# Substitutions in a nanobody against a Cyclobacteriaceae response regulator

The target is a response regulator from Cyclobacteriaceae, or possibly one domain of it. The site spans the face of a helix, with both hydrophobic and charged side chains, and a neighbouring strand.

Target sequence: MKPDIIIIDDEEIVLMLIKRLVVKAGLHNSPQLFSNGMDGLNYLQSQNGRKSPILIFLDINMPGFDGWEFLELLQTFSLDFPTKVVIITSSVNQSDKVKSKTYESVIGYIEKPVTEDMMKGVAQLDGLSKYFE

Starting nanobody (VHH): QVQLQESGGGLVQPGGSLTLSCAASGYISDKSIMGWFRQAPGKENEGVAAINIETGSTTYADSVKGRFTISRDNAKDTVYLRMNSLKPEDTAIYYCASVQFPDDSGDTEDYWGQGTQVTVSS

This is the structural model for those sequences.
């Protein structure tokens, strides 16, 4: 069962670009967009009872409520469906990449700018490939 | 249903200026993002600039910061891209796009224009 996709980034140009790349890569026809992490979390909490997983493209460097805080709260949720996170960020900080691996929901880390080839590669990530056969 | 039409493209010398317009027919909700994308021959589609209609917030690609300005005419459903200090690397087809949010679910409705050619050549 293919995952539904949400995209969370405070930069609207990135939201529009990533959505277009997701559609062009064939991952989803209509990913949902959130310009802040709290709206994304509220959406996830409303989704219990679904059977499909949710793949989350998450920016870390958001003002106020950042991507690390998002990941911390996500871990506390009792969701009855799988969630998988691919971080998409402009950070070149190696410590951020290492920190991302401490979250079990995080399955990928992509530095901006994102290309169509990078997005096609998402379907091949460990933990996702079985959903995109 | 929204239809988008770009205009204002053309041929300009390096260092010159152009202003692109994107006219929307139909309702543009306060909960929308409008923006400009471009595609040069042999290159990937690239985000250029976007404006959040609800908040007025703008974002720009690093390659155009300080040279390009996105704006909206609040009395008209029109978005502008003022492009200054144009370089040959800015040569591309420029597309207007709108991402509309019909409710708070994060669902979107997307609309794209046909594109307008900008050519920067000496």
């Amino acid at each position: 069962m293919k995952p539904d996709i949400i995209i969370i980034d405070d930069e609207e140009i990135v939201l529009m670009l990533i959505k277009r790349l997701v559609v062009k890569a064939g991952l989803h026809n209509s990913p949902q967009l959130f310009s802040n992490g709290m709206d994304g979390l509220n959406y996830l909490q409303s989704q219990n009872g679904r059977k499909s997983p949710i793949l989350i493209f998450l920016d870390i460097n958001m003002p106020g409520f950042d991507g690390w805080e998002f990941l911390e709260l996500l871990q506390t949720f009792s969701l009855d469906f799988p969630t998988k996170v691919v971080i998409i960020t402009s950070s070149v900080n190696q410590s951020d990449k290492v920190k991302s691996k401490t979250y079990e929901s995080v399955i990928g880390y992509i530095e901006k700018p994102v290309t169509e080839d990078m997005m096609k590669g998402v379907a091949q990530l460990d933990g996702l490939s079985k959903y995109f056969e | 249903q929204v239809q988008l039409q770009e205009s204002g493209g053309g041929l300009v010398q390096p260092g010159g200026s152009l202003t692109l317009s994107c006219a929307a027919s139909g309702y543009i909700s306060d909960k929308s993002i409008m923006g400009w994308f471009r595609q040069a021959p042999g290159k990937e589609n690239e985000g250029v600039a976007a404006i959040n209609i609800e908040t007025g917030s703008t974002t720009y690609a690093d390659s155009v910061k300080g040279r390009f300005t996105i704006s909206r005419d609040n009395a008209k459903d029109t978005v502008y891209l003022r492009m200054n200090s144009l370089k040959p690397e800015d040569t591309a087809i420029y597309y207007c796009a709108s991402v509309q949010f019909p409710d708070d679910s994060g669902d979107t409705e997307d609309y794209w224009g046909q594109g307008t050619q900008v050519t920067v050549s000496s």

All structures and effects on binding here are computed predictions, not measurements. Residues are numbered sequentially along each chain, and every substitution is in the binder.

At the start, binder Ile33, Phe37 and Val99 gather around target Met16 on the helix, and binder Trp112 rests against target Arg20. The binder's CDR3 loop reaches target Lys19 and runs beside the target strand at Gln32 and Leu33. This design is our first running best.

## CDR3 across the helix and strand

What does Ser98→Met, a longer and more hydrophobic side chain at the base of CDR3, do?

Prediction: The substitution is predicted to be neutral. Serine only grazes target Met16, and methionine does the same, so the added hydrophobic surface apparently finds nothing more to cover. Ser98 stays.

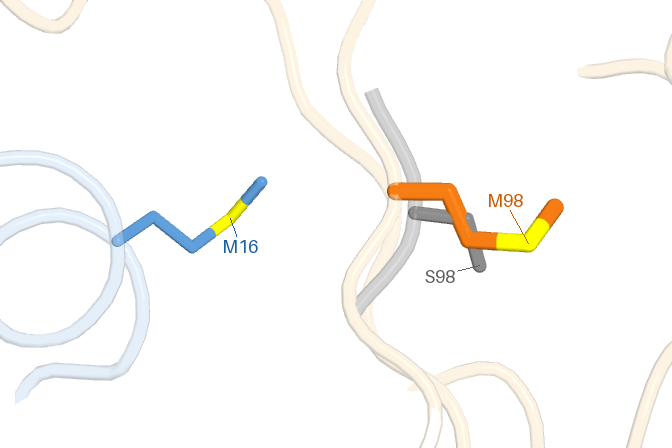
Ser98→Met beside target Met16, with the old side chain gray, the new one orange and the target blue. Dashes in these pictures mark polar contacts in a single prediction; the text follows the consensus of the predictions, so the two can differ.

What happens when Gly106→Ile puts a branched side chain next to the target strand?

Prediction: Predicted affinity decreases sharply. Gly106 makes a backbone-to-backbone hydrogen bond with target Leu33, whereas the variant cannot be placed reliably on the target. Glycine allows close approach and unusual backbone angles, and isoleucine may interfere with either. Gly106 is retained.

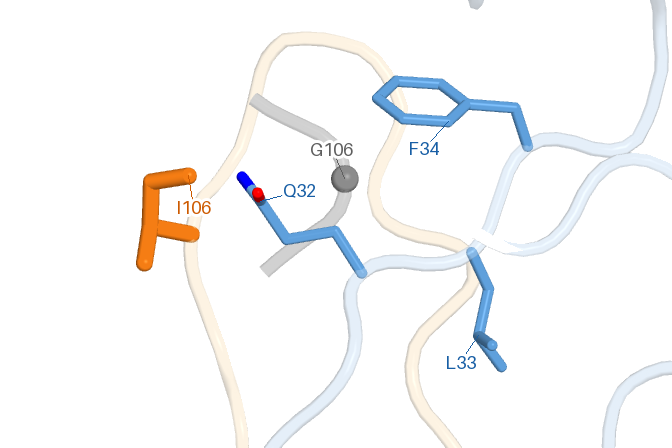
Gly106→Ile laid onto the earlier pose, with target Gln32, Leu33 and Phe34.

One position along, how does Asp107→Ser fare?

Prediction: Predicted affinity is essentially unchanged. Aspartate hydrogen-bonds to target Gln32 and lies against it, while serine hardly reaches it. Binder Glu44 also loses its hydrogen bond to the backbone of target Glu116. Neither bond seems to contribute much, perhaps because water can replace such polar partners. The running best keeps Asp107.

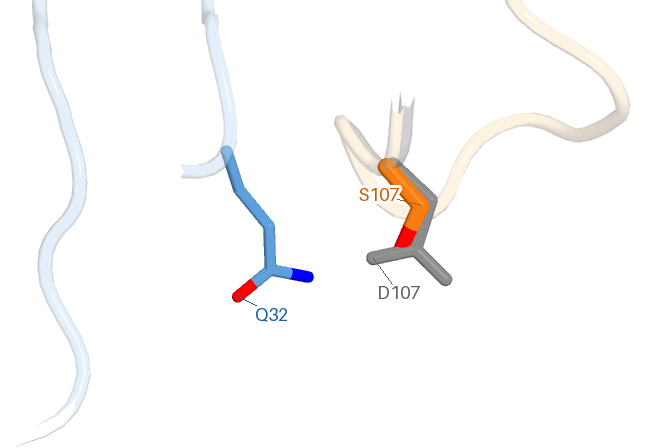
Asp107→Ser next to target Gln32.

Asp110→Glu keeps the charge and adds one methylene group. What follows?

Prediction: The predicted effect is strongly negative. Asp110 sits against target Lys19 and forms a salt bridge with it, but with glutamate no dependable binding arrangement emerges. Charge alone appears insufficient, and the longer side chain may misplace the carboxylate. The variant is dropped.

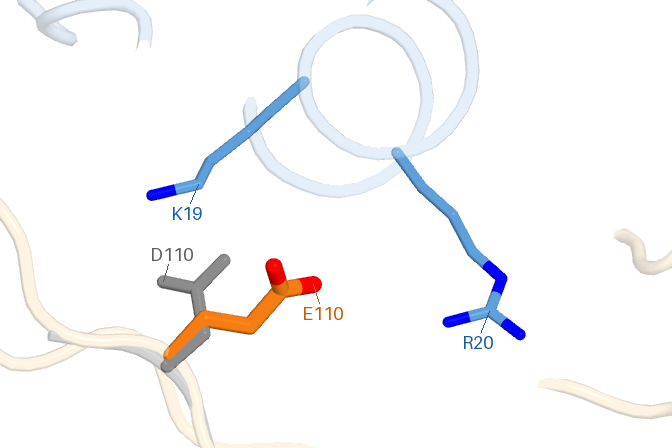
Asp110→Glu superimposed on the earlier pose, with target Lys19 and Arg20.

## CDR1 facing the helix

How does the interface respond to Gly35→Leu in CDR1?

Prediction: This substitution is predicted to be highly deleterious. Gly35 makes only glancing contact with target Met16, and the variant's position on the target is uncertain. Binder Ile33 and Phe37 already cover that methionine, so leucine may crowd an occupied space or disturb the nanobody's own packing. Gly35 remains.

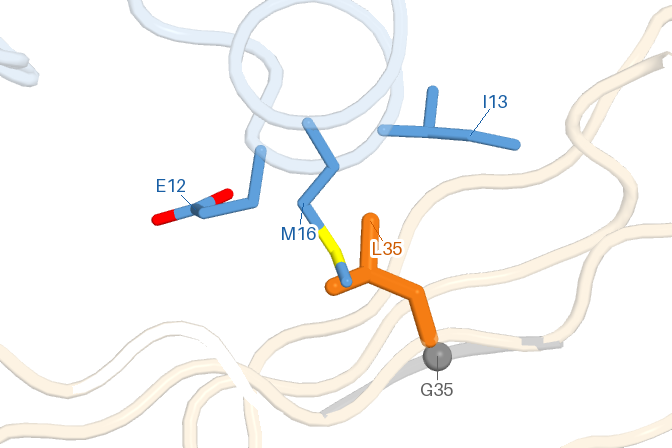
Gly35→Leu laid onto the earlier pose, with target Glu12, Ile13 and Met16.

## CDR3 at target Gln32 and Lys19

What would you expect from Ser105→Val, which exchanges a small polar side chain for a hydrophobic one?

Prediction: Predicted affinity decreases. Ser105 uses its backbone to hydrogen-bond to target Gln32, and the variant has no trustworthy pose. Valine has the same backbone groups, but its branching close to the main chain may disfavor the loop shape that presents them. It is not kept.

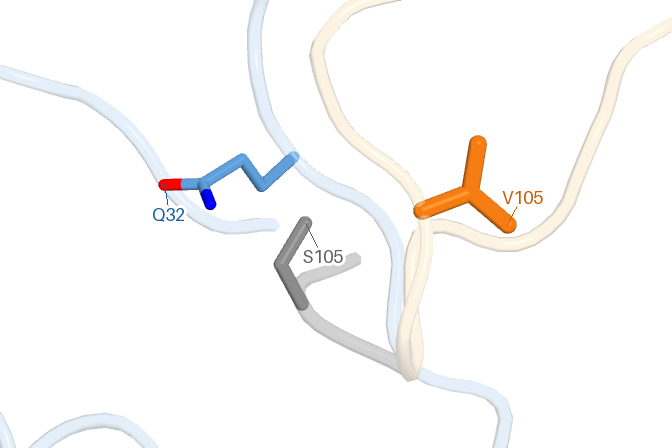
Ser105→Val overlaid on the earlier pose, near target Gln32.

And what of Ser105→Tyr, which carries a hydroxyl on an aromatic ring?

Prediction: The predicted effect is negative. The complex is again too uncertain to tell whether the backbone bond to target Gln32 survives. A hydroxyl is evidently not enough, and the ring may be hard to accommodate in this part of the loop. The variant is set aside.

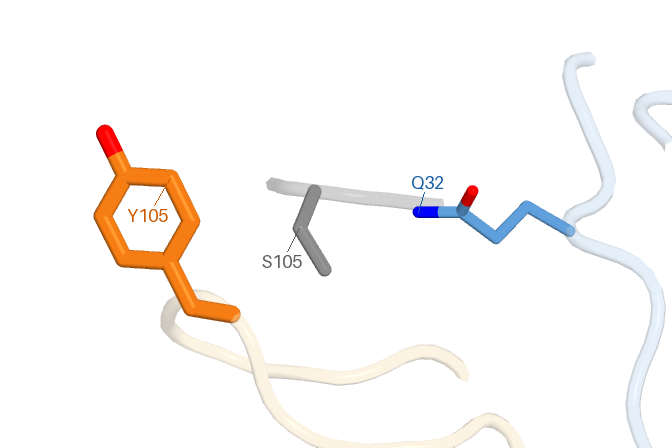
Ser105→Tyr overlaid on the earlier pose, near target Gln32.

What does Asp110→Gly, removing the side chain altogether, do?

Prediction: Predicted affinity decreases steeply. Glycine cannot supply aspartate's salt bridge or side-chain packing with target Lys19, and no reliable complex is obtained. Together with the glutamate result, this suggests that the position needs both a negative charge and a particular reach. The starting design is still the running best.

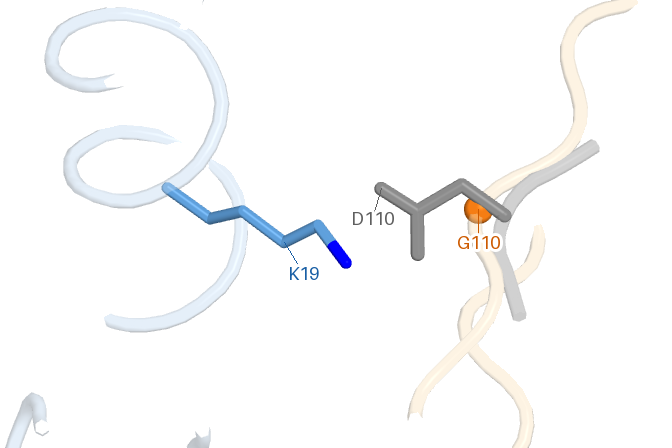
Asp110→Gly placed on the earlier pose, with target Lys19.

## The CDR3 loop around target Leu33

Pro102→Lys replaces a rigid ring with a flexible, positive side chain. How does it fare?

Prediction: The substitution is predicted to be beneficial. Neither residue holds a steady contact with the target, and binder Thr59 loses its packing against target Ile13, so the contacts do not explain the gain. Releasing proline's backbone constraint might help the loop settle. Lys102 is carried forward in the new running best.

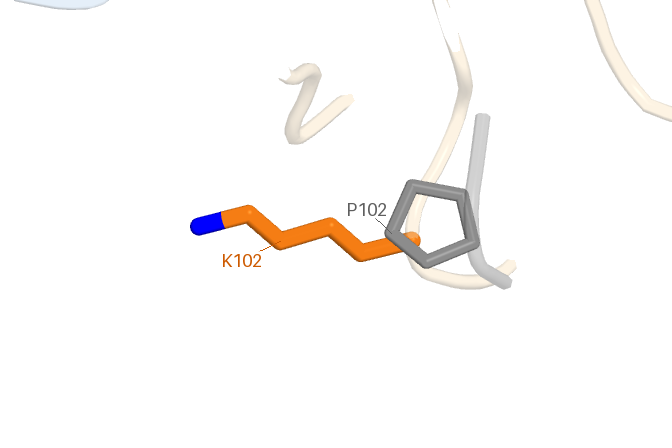
Pro102→Lys, with no target residue near enough to be drawn.

On this background, what is the effect of Phe101→Met?

Prediction: Predicted affinity decreases. The phenylalanine ring lies against target Leu33, whereas methionine makes no lasting contact with the target. Both are hydrophobic, but a broad, rigid ring probably covers the leucine better than a flexible chain can. Phe101 stays.

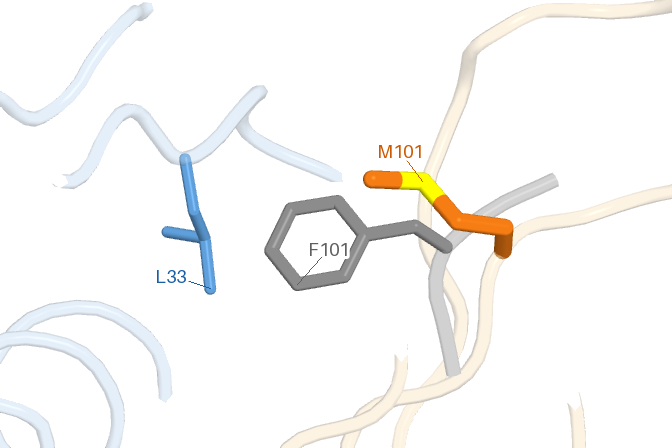
Phe101→Met beside target Leu33.

Thr108→Ser removes a methyl group and keeps the hydroxyl. What results?

Prediction: The predicted effect is neutral. Threonine hydrogen-bonds to target Lys19 and touches target Leu33. Serine gives up the leucine contact, keeps the bond to the lysine and also bonds to it through its backbone. Loss and gain may offset each other, and the running best retains Thr108.

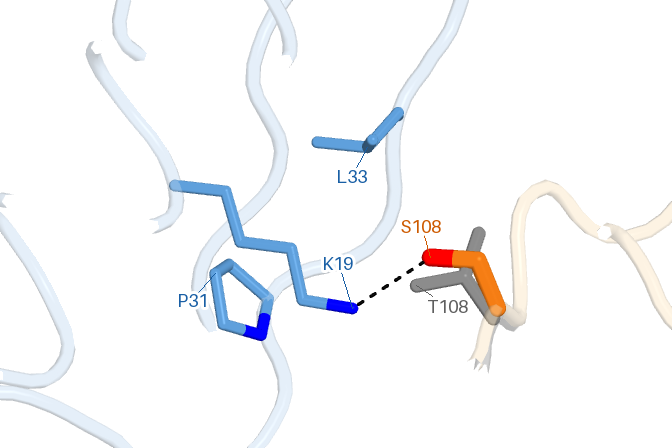
Thr108→Ser with target Lys19, Pro31 and Leu33.

## Along the target strand

How does Gly106→Ser, adding a small polar side chain, compare with the running best?

Prediction: It is predicted to be strongly deleterious. Serine hydrogen-bonds to target Gln32 and contacts both that residue and target Phe34, while binder Thr108 gains a backbone hydrogen bond to target Ser30. However, the backbone pairing with target Leu33 disappears, as does the bond from binder Ser105 to target Gln32. The new contacts seem a poor exchange for that main-chain alignment, and glycine is kept.

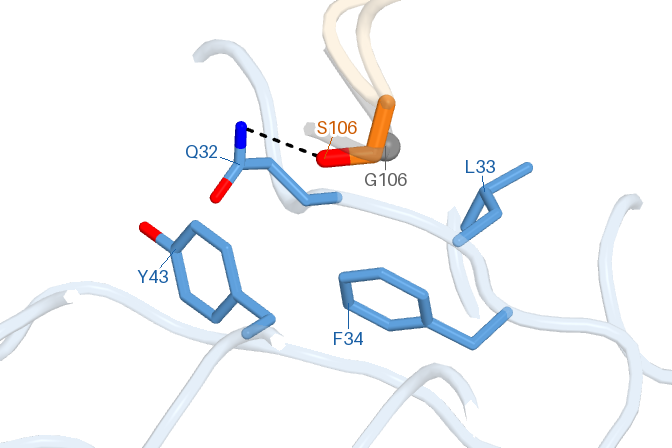
Gly106→Ser among target Gln32, Leu33, Phe34 and Tyr43.

What about an aromatic ring at the same position, Gly106→Phe?

Prediction: Predicted affinity decreases, though less than with serine. The ring settles against target Phe34 and Asp39, but again the pairing with target Leu33 and the bond from binder Ser105 to target Gln32 are lost. Its packing may compensate in part. Since small, branched and aromatic replacements all fall short, glycine's backbone geometry probably matters more than size alone. Gly106 remains.

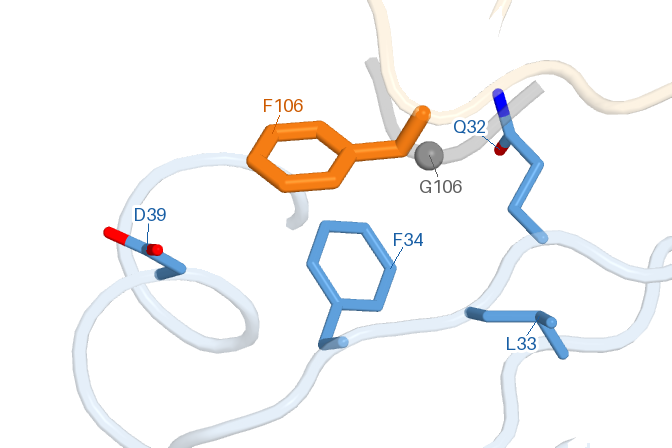
Gly106→Phe with target Gln32, Leu33, Phe34 and Asp39.

What happens when Ser105→Asn introduces an amide?

Prediction: Predicted affinity increases. Asparagine preserves the backbone hydrogen bond to target Gln32 and adds packing against target Tyr43. Like serine, and more than valine or tyrosine, it is at home in turns, so it may maintain the loop's shape while reaching further. Asn105 joins Lys102 in the running best.

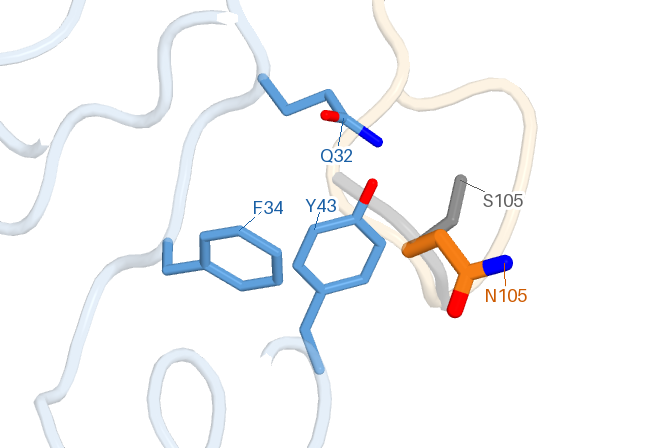
Ser105→Asn with target Gln32, Phe34 and Tyr43.

## The flanks of CDR3

What comes of shortening an acidic side chain with Glu109→Asp?

Prediction: The substitution is predicted to be neutral. Glutamate only brushes target Lys19, and aspartate has no steady partner on the target. Compare binder position 110, where exchanging these acids is costly: length seems to matter where the side chain is closely engaged. Glu109 is retained.

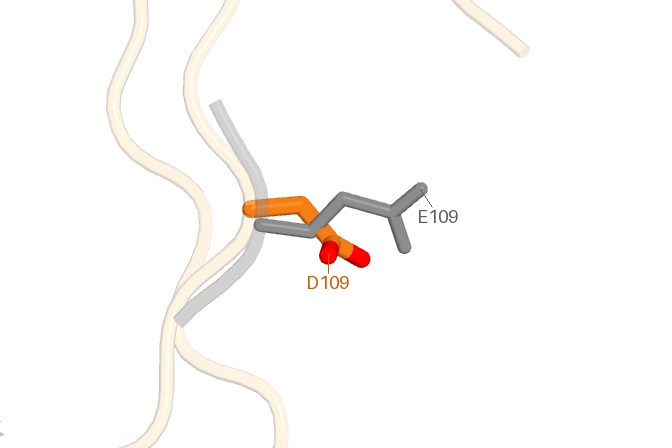
Glu109→Asp, with no target residue close enough to be shown.

Gln100→Glu adds a negative charge with little change of shape. What is the effect?

Prediction: The predicted effect is positive. Neither residue contacts the target consistently. Elsewhere, binder Asn45 comes to rest against target Leu17, and binder Asp107 loses its packing with target Gln32 while keeping the hydrogen bond. These shifts do not clearly explain the gain, which may be an indirect effect of charge on the loop. Glu100 is carried forward.

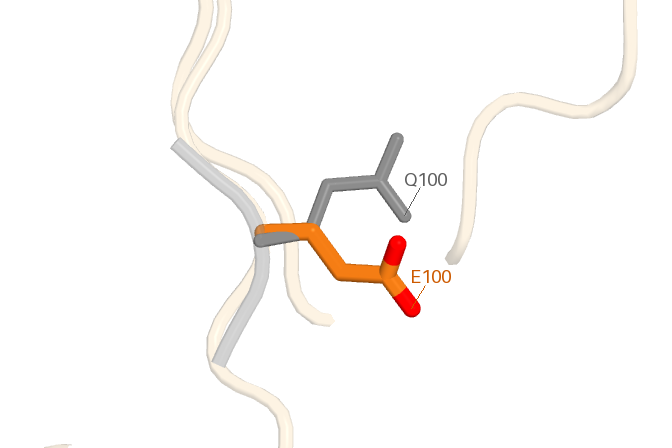
Gln100→Glu, with no target residue within drawing range.

## The whole interface

The overall best design combines Gln100→Glu, Pro102→Lys and Ser105→Asn. Its predicted binding is far better than that of the starting design, and its interface is modelled with confidence.

Final sequence: QVQLQESGGGLVQPGGSLTLSCAASGYISDKSIMGWFRQAPGKENEGVAAINIETGSTTYADSVKGRFTISRDNAKDTVYLRMNSLKPEDTAIYYCASVEFKDDNGDTEDYWGQGTQVTVSS

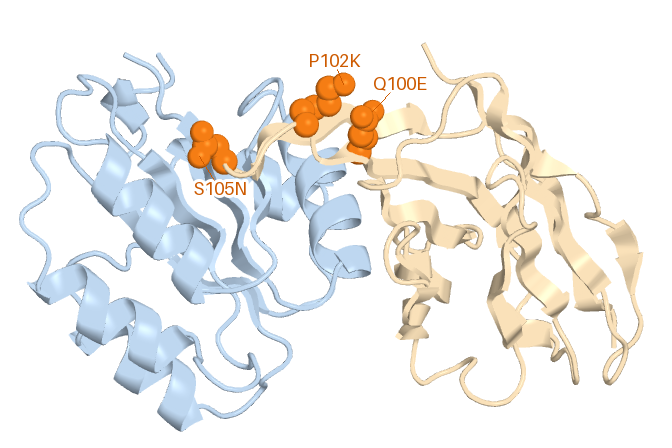
The final complex, with the target pale blue, the binder pale orange and the side chains that differ from the start as orange spheres.

What, then, does this target want from a binder? On the helix, the predictions favor hydrophobic cover for target Ile13, Met16 and Leu17, supplied by binder Ile33, Phe37, Ala50 and Val99. Binder Asn52 bonds to target Glu12, and binder Trp112 lies against target Arg20. These positions are not varied, so their roles rest on modelled contacts alone.

Along the strand, the predictions favor a binder with an aromatic ring at 101 against target Leu33, glycine at 106 for backbone pairing, and asparagine at 105 to reach target Tyr43. Target Lys19 is best served by aspartate at binder position 110, alongside either threonine or serine at 108. Binder positions 98, 107 and 109 tolerate the replacements tried, while Glu100 and Lys102 are favored without steady target contacts.

The predictions argue against adding a side chain at binder position 106, placing leucine at 35, methionine at 101, or valine or tyrosine at 105, and lengthening or removing the acid at 110. Near the strand, they favor new contacts only where the existing backbone hydrogen bonds survive.